Side-chain preferences of a nanobody modelled against a Streptomyces phosphatase

The target was a phosphatase from Streptomyces, possibly a single domain of the protein. Its modelled binding site was a helical surface that mixed charged side chains with small, mostly nonpolar ones.

Target sequence: MTHLPATPRGRRPHRPGPAEGLRAHSAALRSHAERLRSVAADLERRGPDTDPLRVEVSALADRCAVAAGGLTLAAVQLDGRRRPRRGSDDRT

Starting nanobody (VHH) sequence: QVQLQESGGGLVQAGGSLRLSCVASGRTSGLTSMVWFRQAPGKERKFVAAINIFSIIYAESVKGRFTISRDNAKNTVHLQMNSLKPEDTAVYYCHSRDFLTGQRYWGKGTQVTVSS

This is the structural model for those sequences.
């Protein structure tokens, strides 16, 4: 019966912090905005009867992009709150 | 609680230019998109141009001749109309939907008349 060695498994996976989670959601919203813009392009090819819908889809894409920017900003702010003031920050 | 007011219409010869303005007043914070429509006598109201947060959209019939722009400090949207044609004769309306409430607002319109 072999005993298990005391050697731990390899390096533990790094859990993403909350800021990394916010950045992941931000990237997903940017992807959705791009897909909505692709739909708007398809609507344009269908002719002018779709123009009012195309405007609304494009407006929705823009709001998704704004939300993505807000999540990125929140992630930046959260990273700043995690760093103690013991010495200078990244600024010079 | 929102009012939209158009101005700048008038009579112009073909090939001329006009600049329309739409001023929004009241509780405007949800009005992130502004849209121009036009209606010729006896015809349905048709889309002309829109300005969203990051995107601008034109009807094919006006691309290259019309330019939409926004002055956020004055809550005003402009439609620069160049190379005007008799087919551009219509009442021009500005329109917005508040994205927070879903309420739609229309201006009373401004007449544009393009003579040959």
């Amino acid at each position: 019966m072999t005993h298990l060695p005391a050697t731990p498994r390899g390096r533990r996976p790094h859990r993403p912090g909350p800021a990394e989670g916010l950045r992941a959601h931000s990237a997903a919203l940017r992807s959705h905005a791009e897909r909505l813009r692709s739909v708007a392009a398809d609507l344009e090819r269908r002719g002018p009867d779709t123009d009012p819908l195309r405007v609304e889809v494009s407006a929705l894409a823009d709001r998704c992009a704004v939300a993505a920017g807000g999540l990125t900003l929140a992630a930046v702010q959260l990273d700043g709150r995690r760093r103690p003031r013991r010495g200078s920050d990244d600024r010079t | 609680q929102v009012q939209l007011q158009e101005s700048g219409g008038g009579l112009v010869q073909a090939g001329g230019s006009l600049r329309l303005s739409c001023v929004a007043s009241g509780r405007t914070s949800g009005l992130t998109s502004m849209v121009w429509f036009r209606q010729a006598p006896g015809k349905e109201r048709k889309f002309v141009a829109a300005i969203n947060i990051f995107s601008i959209i034109y009807a094919e019939s006006v691309k290259g001749r019309f330019t939409i722009s926004r002055d956020n400090a004055k809550n005003t949207v402009h439609l620069q109309m160049n190379s005007l044609k008799p087919e551009d004769t219509a009442v021009y309306y500005c329109h917005s939907r508040d994205f927070l409430t879903g309420q739609r607002y229309w201006g009373k319109g401004t007449q544009v008349t393009v003579s040959s």

All structures and effects on binding were computed, and none was measured. Residues were numbered sequentially along each chain, not by an antibody convention, and belong to the binder unless assigned to the target.

In the starting model, CDR2 lay along target residues Arg54 to Val66 and hydrogen-bonded to target Asp62. CDR3 reached target Glu56 and Arg63, while the framework met target Glu44, Asp51 and Val55. Each round applied one or more swaps to the incumbent, the best design so far, and was judged against it.

Round 1 changed asparagine 52 to tyrosine in CDR2, where the asparagine had rested against target Ala59. The swap was predicted to be severely damaging. No reliable binding pose emerged, possibly because the loop as it then stood could not accommodate a large ring.

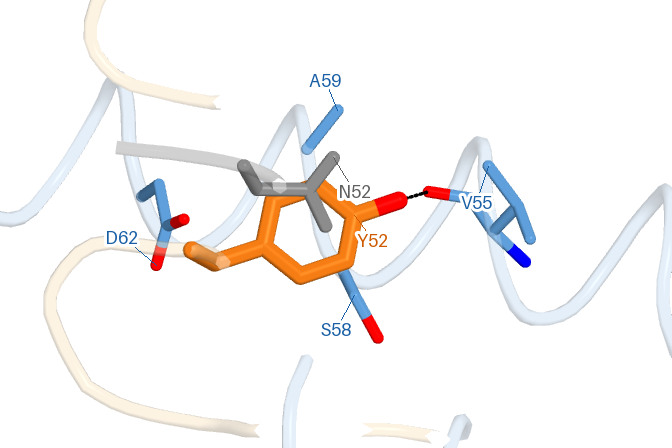
Asparagine 52 to tyrosine, with the old side chain in gray, the new one in orange, and target Val55, Ser58, Ala59 and Asp62 in blue. The close-ups each come from a single predicted structure, whose polar contacts are dashed; the discussion ignores those that don't recur across predictions.

Round 2 combined serine 33 to asparagine in CDR1 with phenylalanine 54 to serine and alanine 59 to serine in CDR2. Binder Ser33 and Ala59 had only grazed target Ala59 and Asp51, respectively. Phe54 had covered target Asp62, Ala65 and Val66, with a backbone hydrogen bond to the aspartate. The predicted effect was strongly negative. The complex could not be modelled with confidence, and although losing the nonpolar ring was a plausible cause, the swaps were not separated.

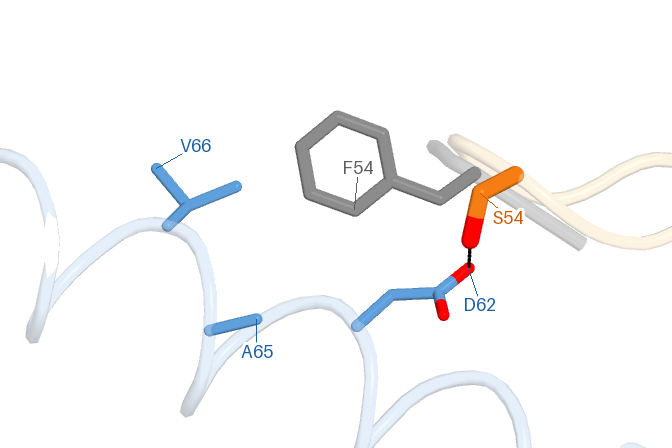
Phenylalanine 54 to serine beside target Asp62, Ala65 and Val66.

Round 3 changed phenylalanine 54 to leucine, replacing the same ring over target Asp62, Ala65 and Val66. This was computed to be favorable, and Leu54 was carried forward. Leucine retained the backbone hydrogen bond and packing at target Asp62 but not the other contacts. Elsewhere, Ile53 stopped packing against that aspartate, and Arg97 in CDR3 no longer sat close to target Arg63. A smaller nonpolar side chain may have let the binder settle with less repulsion between these positive charges.

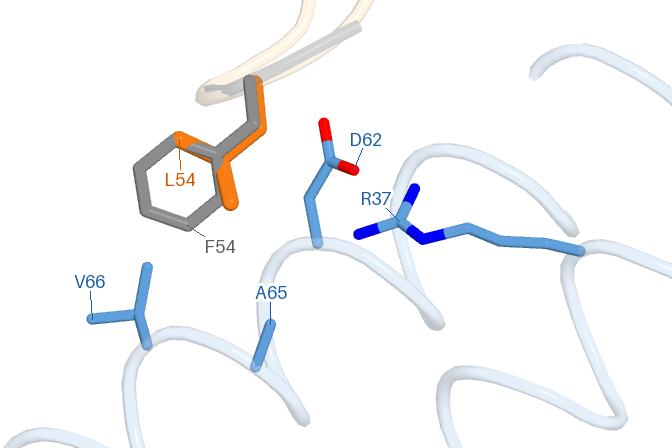
Phenylalanine 54 to leucine with target Arg37, Asp62, Ala65 and Val66.

Round 4 changed phenylalanine 99 to glycine in CDR3, at a ring that had lain against target Arg63. The swap was computed to be unfavorable. Glycine made no persistent contact with the target, suggesting that an aromatic face, a common partner for arginine, had been useful there.

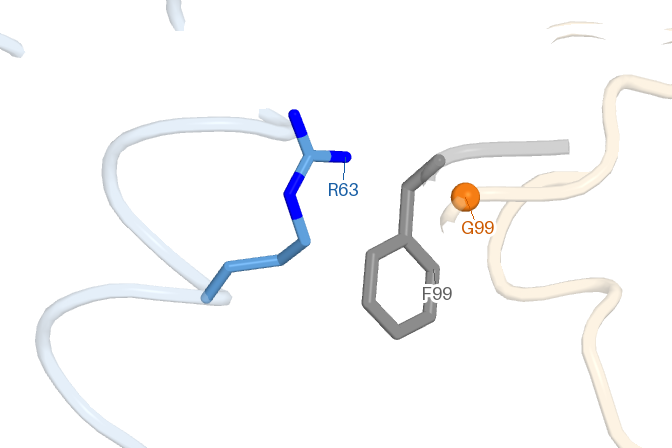
Phenylalanine 99 to glycine next to target Arg63.

Round 5 brought together asparagine 52 to threonine, leucine 54 to glycine and, in CDR3, arginine 104 to histidine. Asn52 had touched target Ala59, Leu54 had engaged target Asp62, and Arg104 had formed a salt bridge with target Glu56. The set was predicted to be highly damaging. It gave no dependable pose. Glycine may have loosened CDR2, though either accompanying swap could have contributed.

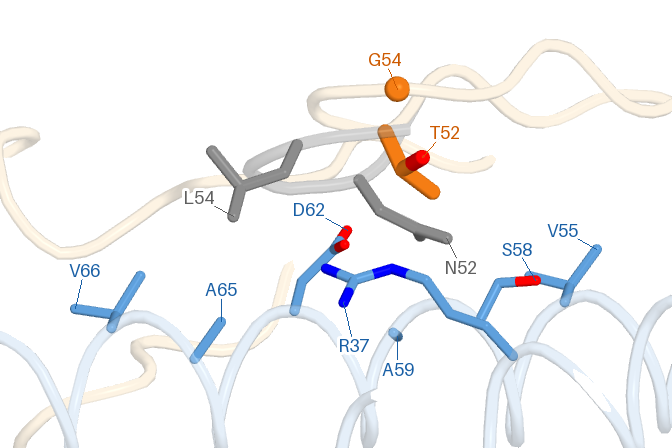
Asparagine 52 to threonine and leucine 54 to glycine, with target residues including Ala59, Asp62, Ala65 and Val66.

Round 6 changed asparagine 52 to tyrosine at the contact with target Ala59, this time with Leu54 present. The predicted effect was positive, and Tyr52 joined the incumbent. The tyrosine spread across target Ser58, Ala59 and Asp62 and hydrogen-bonded to the backbone of target Val55. Leu54 shifted its packing from target Asp62 toward Ala65, Ile57 gained contact with target Ser58, and Ala50 lost contact with target Val55.

The target's small serine and alanine probably left room for a ring to approach the helix backbone. Because this variant differed from that of round 1 only at position 54, the value of Tyr52 depended on that neighbor, perhaps because rings at both positions crowded the loop.

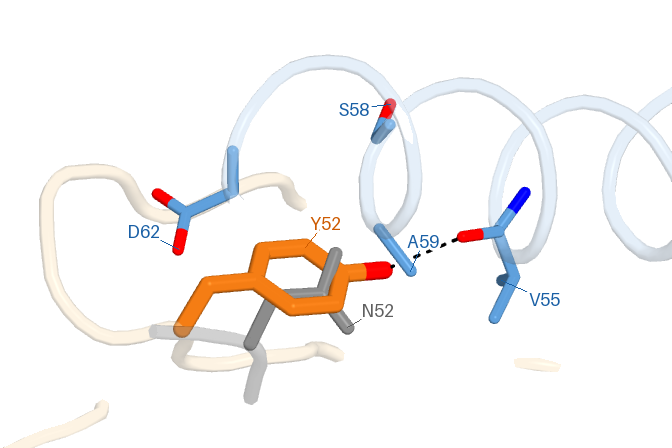
Asparagine 52 to tyrosine alongside target Val55, Ser58, Ala59 and Asp62.

Round 7 introduced tyrosine 52 to histidine, isoleucine 53 to valine and tyrosine 58 to phenylalanine, all in CDR2. Tyr52 had made the contacts just described, and Ile53 had touched target Val66. The backbones of Ile53 and Tyr58 had hydrogen-bonded to target Asp62 and Arg54, respectively. The swaps were predicted to be tolerated, with little net change, and the incumbent stayed. Histidine covered the same patch and hydrogen-bonded to target Ser58 instead, while the other two positions kept their contacts. Similar side chains apparently did similar work.

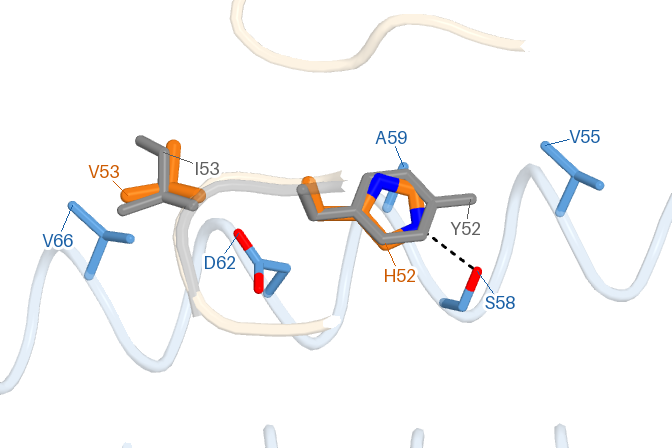
Tyrosine 52 to histidine and isoleucine 53 to valine, with target Val55, Ser58, Ala59, Asp62 and Val66.

Round 8 changed serine 55 to lysine in CDR2. The serine had hydrogen-bonded to target Asp62 through both its backbone and its hydroxyl. The swap was computed to be strongly unfavorable, and the binder could not be placed reliably. Despite its complementary charge, the long lysine probably could not reproduce the close geometry of the serine.

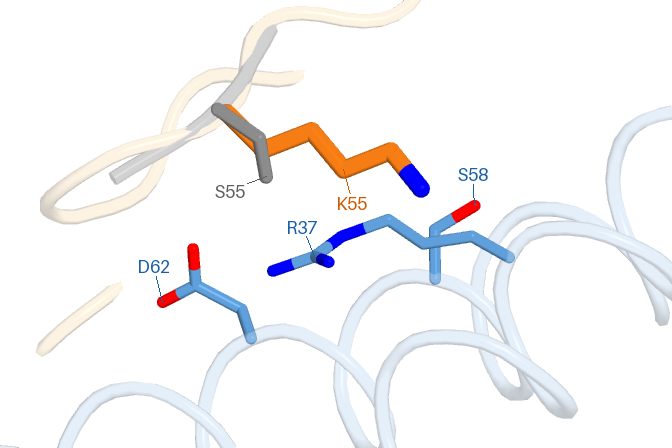
Serine 55 to lysine near target Arg37, Ser58 and Asp62.

Round 9 combined tyrosine 52 to glycine, leucine 54 to lysine and isoleucine 57 to tyrosine. Within CDR2, Tyr52 had spanned the middle of the site, Leu54 had met target Ala65 and Val66, and Ile57 had sat against target Arg54, Val55 and Ser58. A large negative effect was predicted. No credible pose remained, and with several packing residues altered together, the loss could not be assigned to one.

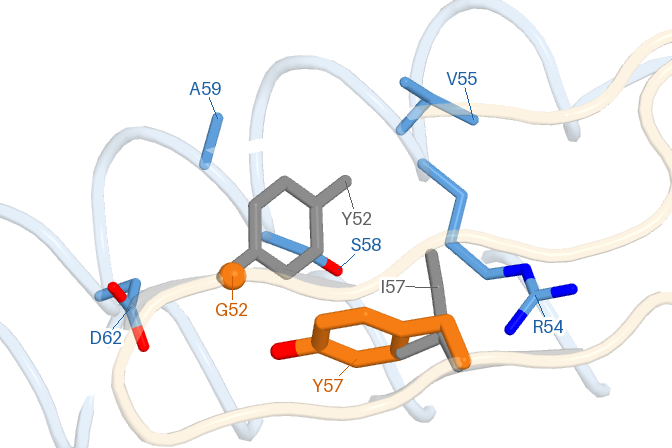
Isoleucine 57 to tyrosine and tyrosine 52 to glycine, with target Arg54, Val55, Ser58, Ala59 and Asp62.

Round 10 changed isoleucine 57 to threonine at the contact with target Arg54, Val55 and Ser58. This was predicted to be very damaging, and the binding arrangement became uncertain. Threonine is branched like isoleucine but shorter and more polar, so the patch around target Val55 seemed to need the fuller hydrocarbon surface.

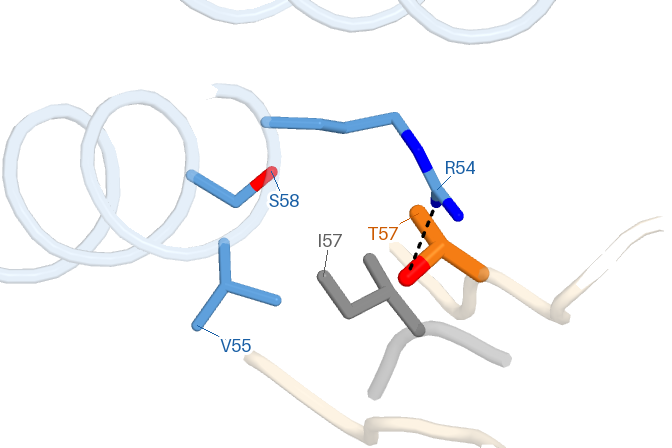
Isoleucine 57 to threonine beside target Arg54, Val55 and Ser58.

Round 11 applied leucine 54 to isoleucine, isoleucine 57 to tyrosine and tyrosine 58 to phenylalanine. The old residues had contacted, in order, the target's Ala65 and Val66, its Val55 patch and its Arg54. The combination was computed to be highly unfavorable and yielded no trustworthy pose. Since Phe58 had been part of a tolerated set, suspicion fell on the bulk of Tyr57 or the altered branching at position 54.

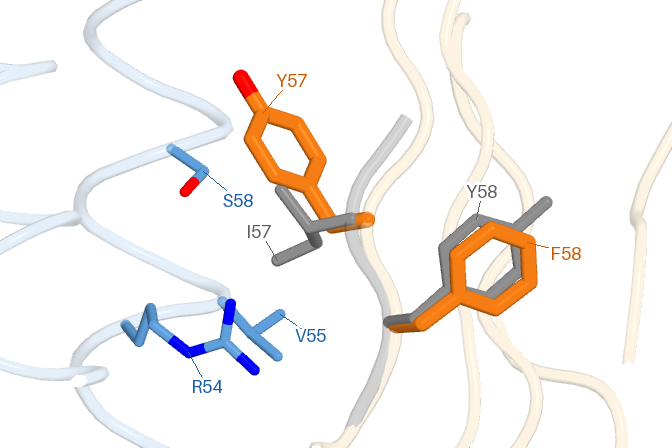
Isoleucine 57 to tyrosine and tyrosine 58 to phenylalanine near target Arg54, Val55 and Ser58.

Round 12 comprised tyrosine 52 to methionine, leucine 54 to tyrosine and arginine 104 to glutamate. Tyr52 had reached from target Val55 to Asp62, Leu54 had covered target Ala65 and Val66, and Arg104 had paired with target Glu56. The predicted effect was sharply negative. Met52 touched only target Ala59 and Glu104 found no steady partner, while Ile57 lost target Ser58 and Tyr58 lost its bond to target Arg54. New packing of Tyr54, Ala50 and Phe99 against target Asp62, Val55 and Leu60, respectively, did not compensate. Reduced coverage at position 52 was one likely contributor.

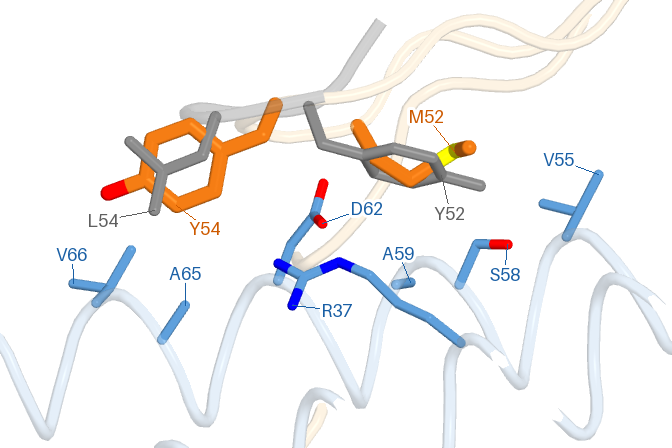
Leucine 54 to tyrosine and tyrosine 52 to methionine, with target residues including Val55, Ala59, Asp62 and Val66.

Round 13 changed leucine 54 to arginine, where leucine had lain against target Ala65 and Val66 and bonded through its backbone to target Asp62. The swap was predicted to be severely damaging. Arginine kept all these contacts, so they did not explain the result. Holding a charge against a nonpolar patch may have been costly.

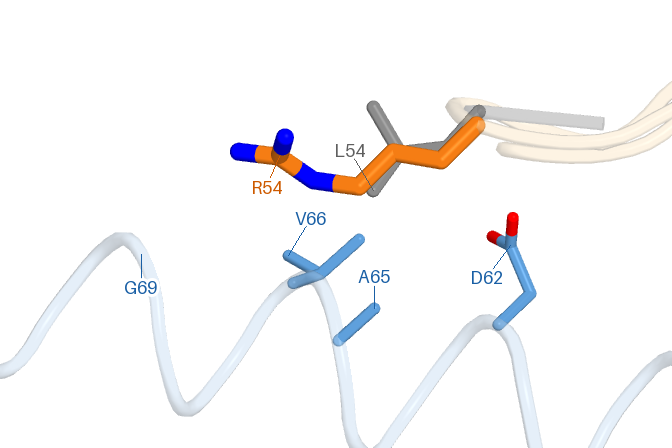
Leucine 54 to arginine with target Asp62, Ala65, Val66 and Gly69.

Round 14 changed leucine 54 to glycine, again opposite target Asp62, Ala65 and Val66. This was computed to be very unfavorable, and no well-defined complex was obtained. Glycine presumably removed the nonpolar packing and made the backbone facing target Asp62 more flexible.

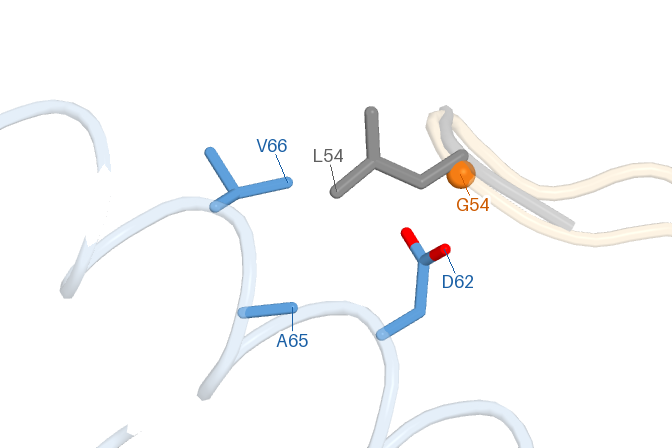
Leucine 54 to glycine next to target Asp62, Ala65 and Val66.

Round 15 changed isoleucine 53 to asparagine. The isoleucine had touched target Val66 and made a backbone hydrogen bond to target Asp62. The predicted effect was negative and large. Asparagine kept both contacts and added a side-chain hydrogen bond to the aspartate, but Ser55 lost its own bonds to that residue. The new polar group appeared to compete with a more valuable interaction.

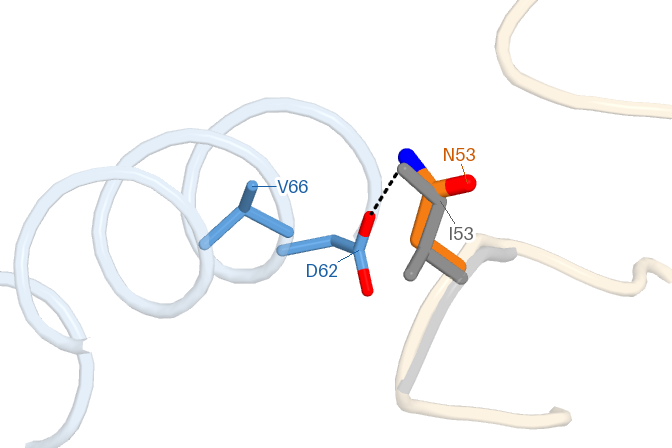
Isoleucine 53 to asparagine beside target Asp62 and Val66.

Round 16 changed tyrosine 52 to tryptophan, replacing the residue that had covered target Ser58, Ala59 and Asp62 and bonded to the backbone of target Val55. The swap was computed to be strongly unfavorable, leaving the binder's placement unresolved. The fused rings were probably too large for a space that had accepted tyrosine and histidine.

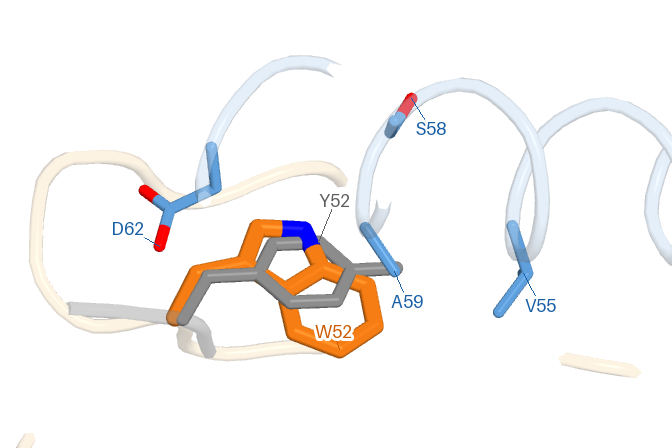
Tyrosine 52 to tryptophan with target Val55, Ser58, Ala59 and Asp62.

Round 17 combined isoleucine 53 to proline, phenylalanine 99 to tryptophan and arginine 104 to lysine. Ile53 had engaged target Asp62 and Val66, Phe99 had rested on target Arg63, and Arg104 had paired with target Glu56. The set was predicted to be advantageous, and all three swaps were kept. Pro53 still touched target Val66 but, lacking an amide hydrogen, gave up the backbone bond. Trp99 lay against target Arg63, and Lys104 had no lasting target contact. Proline may have stiffened CDR2 and tryptophan may have offered the arginine a broader face, but no swap was tested alone.

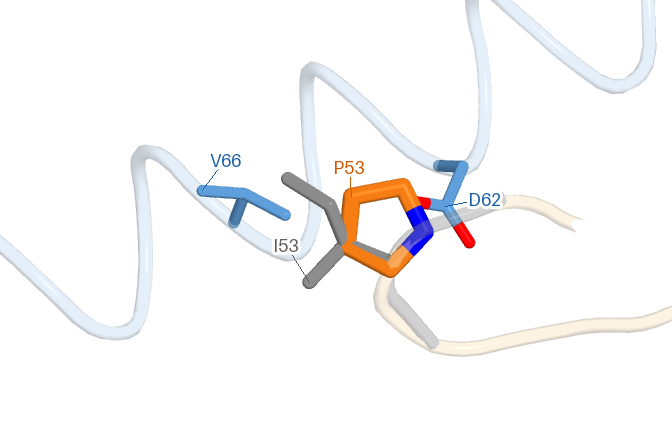
Isoleucine 53 to proline near target Asp62 and Val66.

The round 17 design was the best overall and was predicted to be far more favorable than the start, from which it differed at Tyr52, Pro53, Leu54, Trp99 and Lys104. Its interface was modelled with confidence, and Arg97 now supplied the salt bridge to target Glu56.

Final sequence: QVQLQESGGGLVQAGGSLRLSCVASGRTSGLTSMVWFRQAPGKERKFVAAIYPLSIIYAESVKGRFTISRDNAKNTVHLQMNSLKPEDTAVYYCHSRDWLTGQKYWGKGTQVTVSS

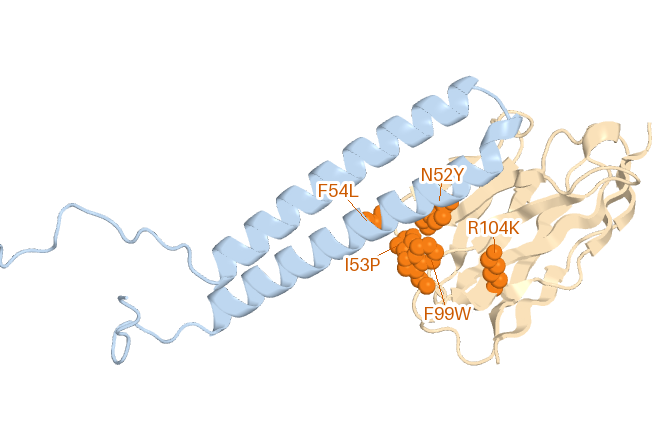
The whole final complex, with the target in pale blue, the binder in pale orange and the side chains that differ from the start as orange spheres.

The predictions favored a binder whose CDR2 surrounded target Asp62 with hydrogen bonds, from Ser55 and the backbone at position 54, and packed closely on either side. They preferred a single ring at position 52, with tyrosine benefiting from leucine rather than phenylalanine at 54, together with a nonpolar residue at 53 and isoleucine at 57. In CDR3 they favored an aromatic residue at 99 against target Arg63, whereas the salt bridge from 104 was dispensable in the final design. Framework Phe47 against target Asp51 and Val55, and Lys63 paired with target Glu44, also contributed contacts but were never varied.

The predictions argued against glycine at 54 or 99, arginine at 54, lysine at 55, small polar side chains at 53 or 57, and tryptophan at 52. Against this helix, they favored side chains sized to suit both the target surface and their neighbors in the loop.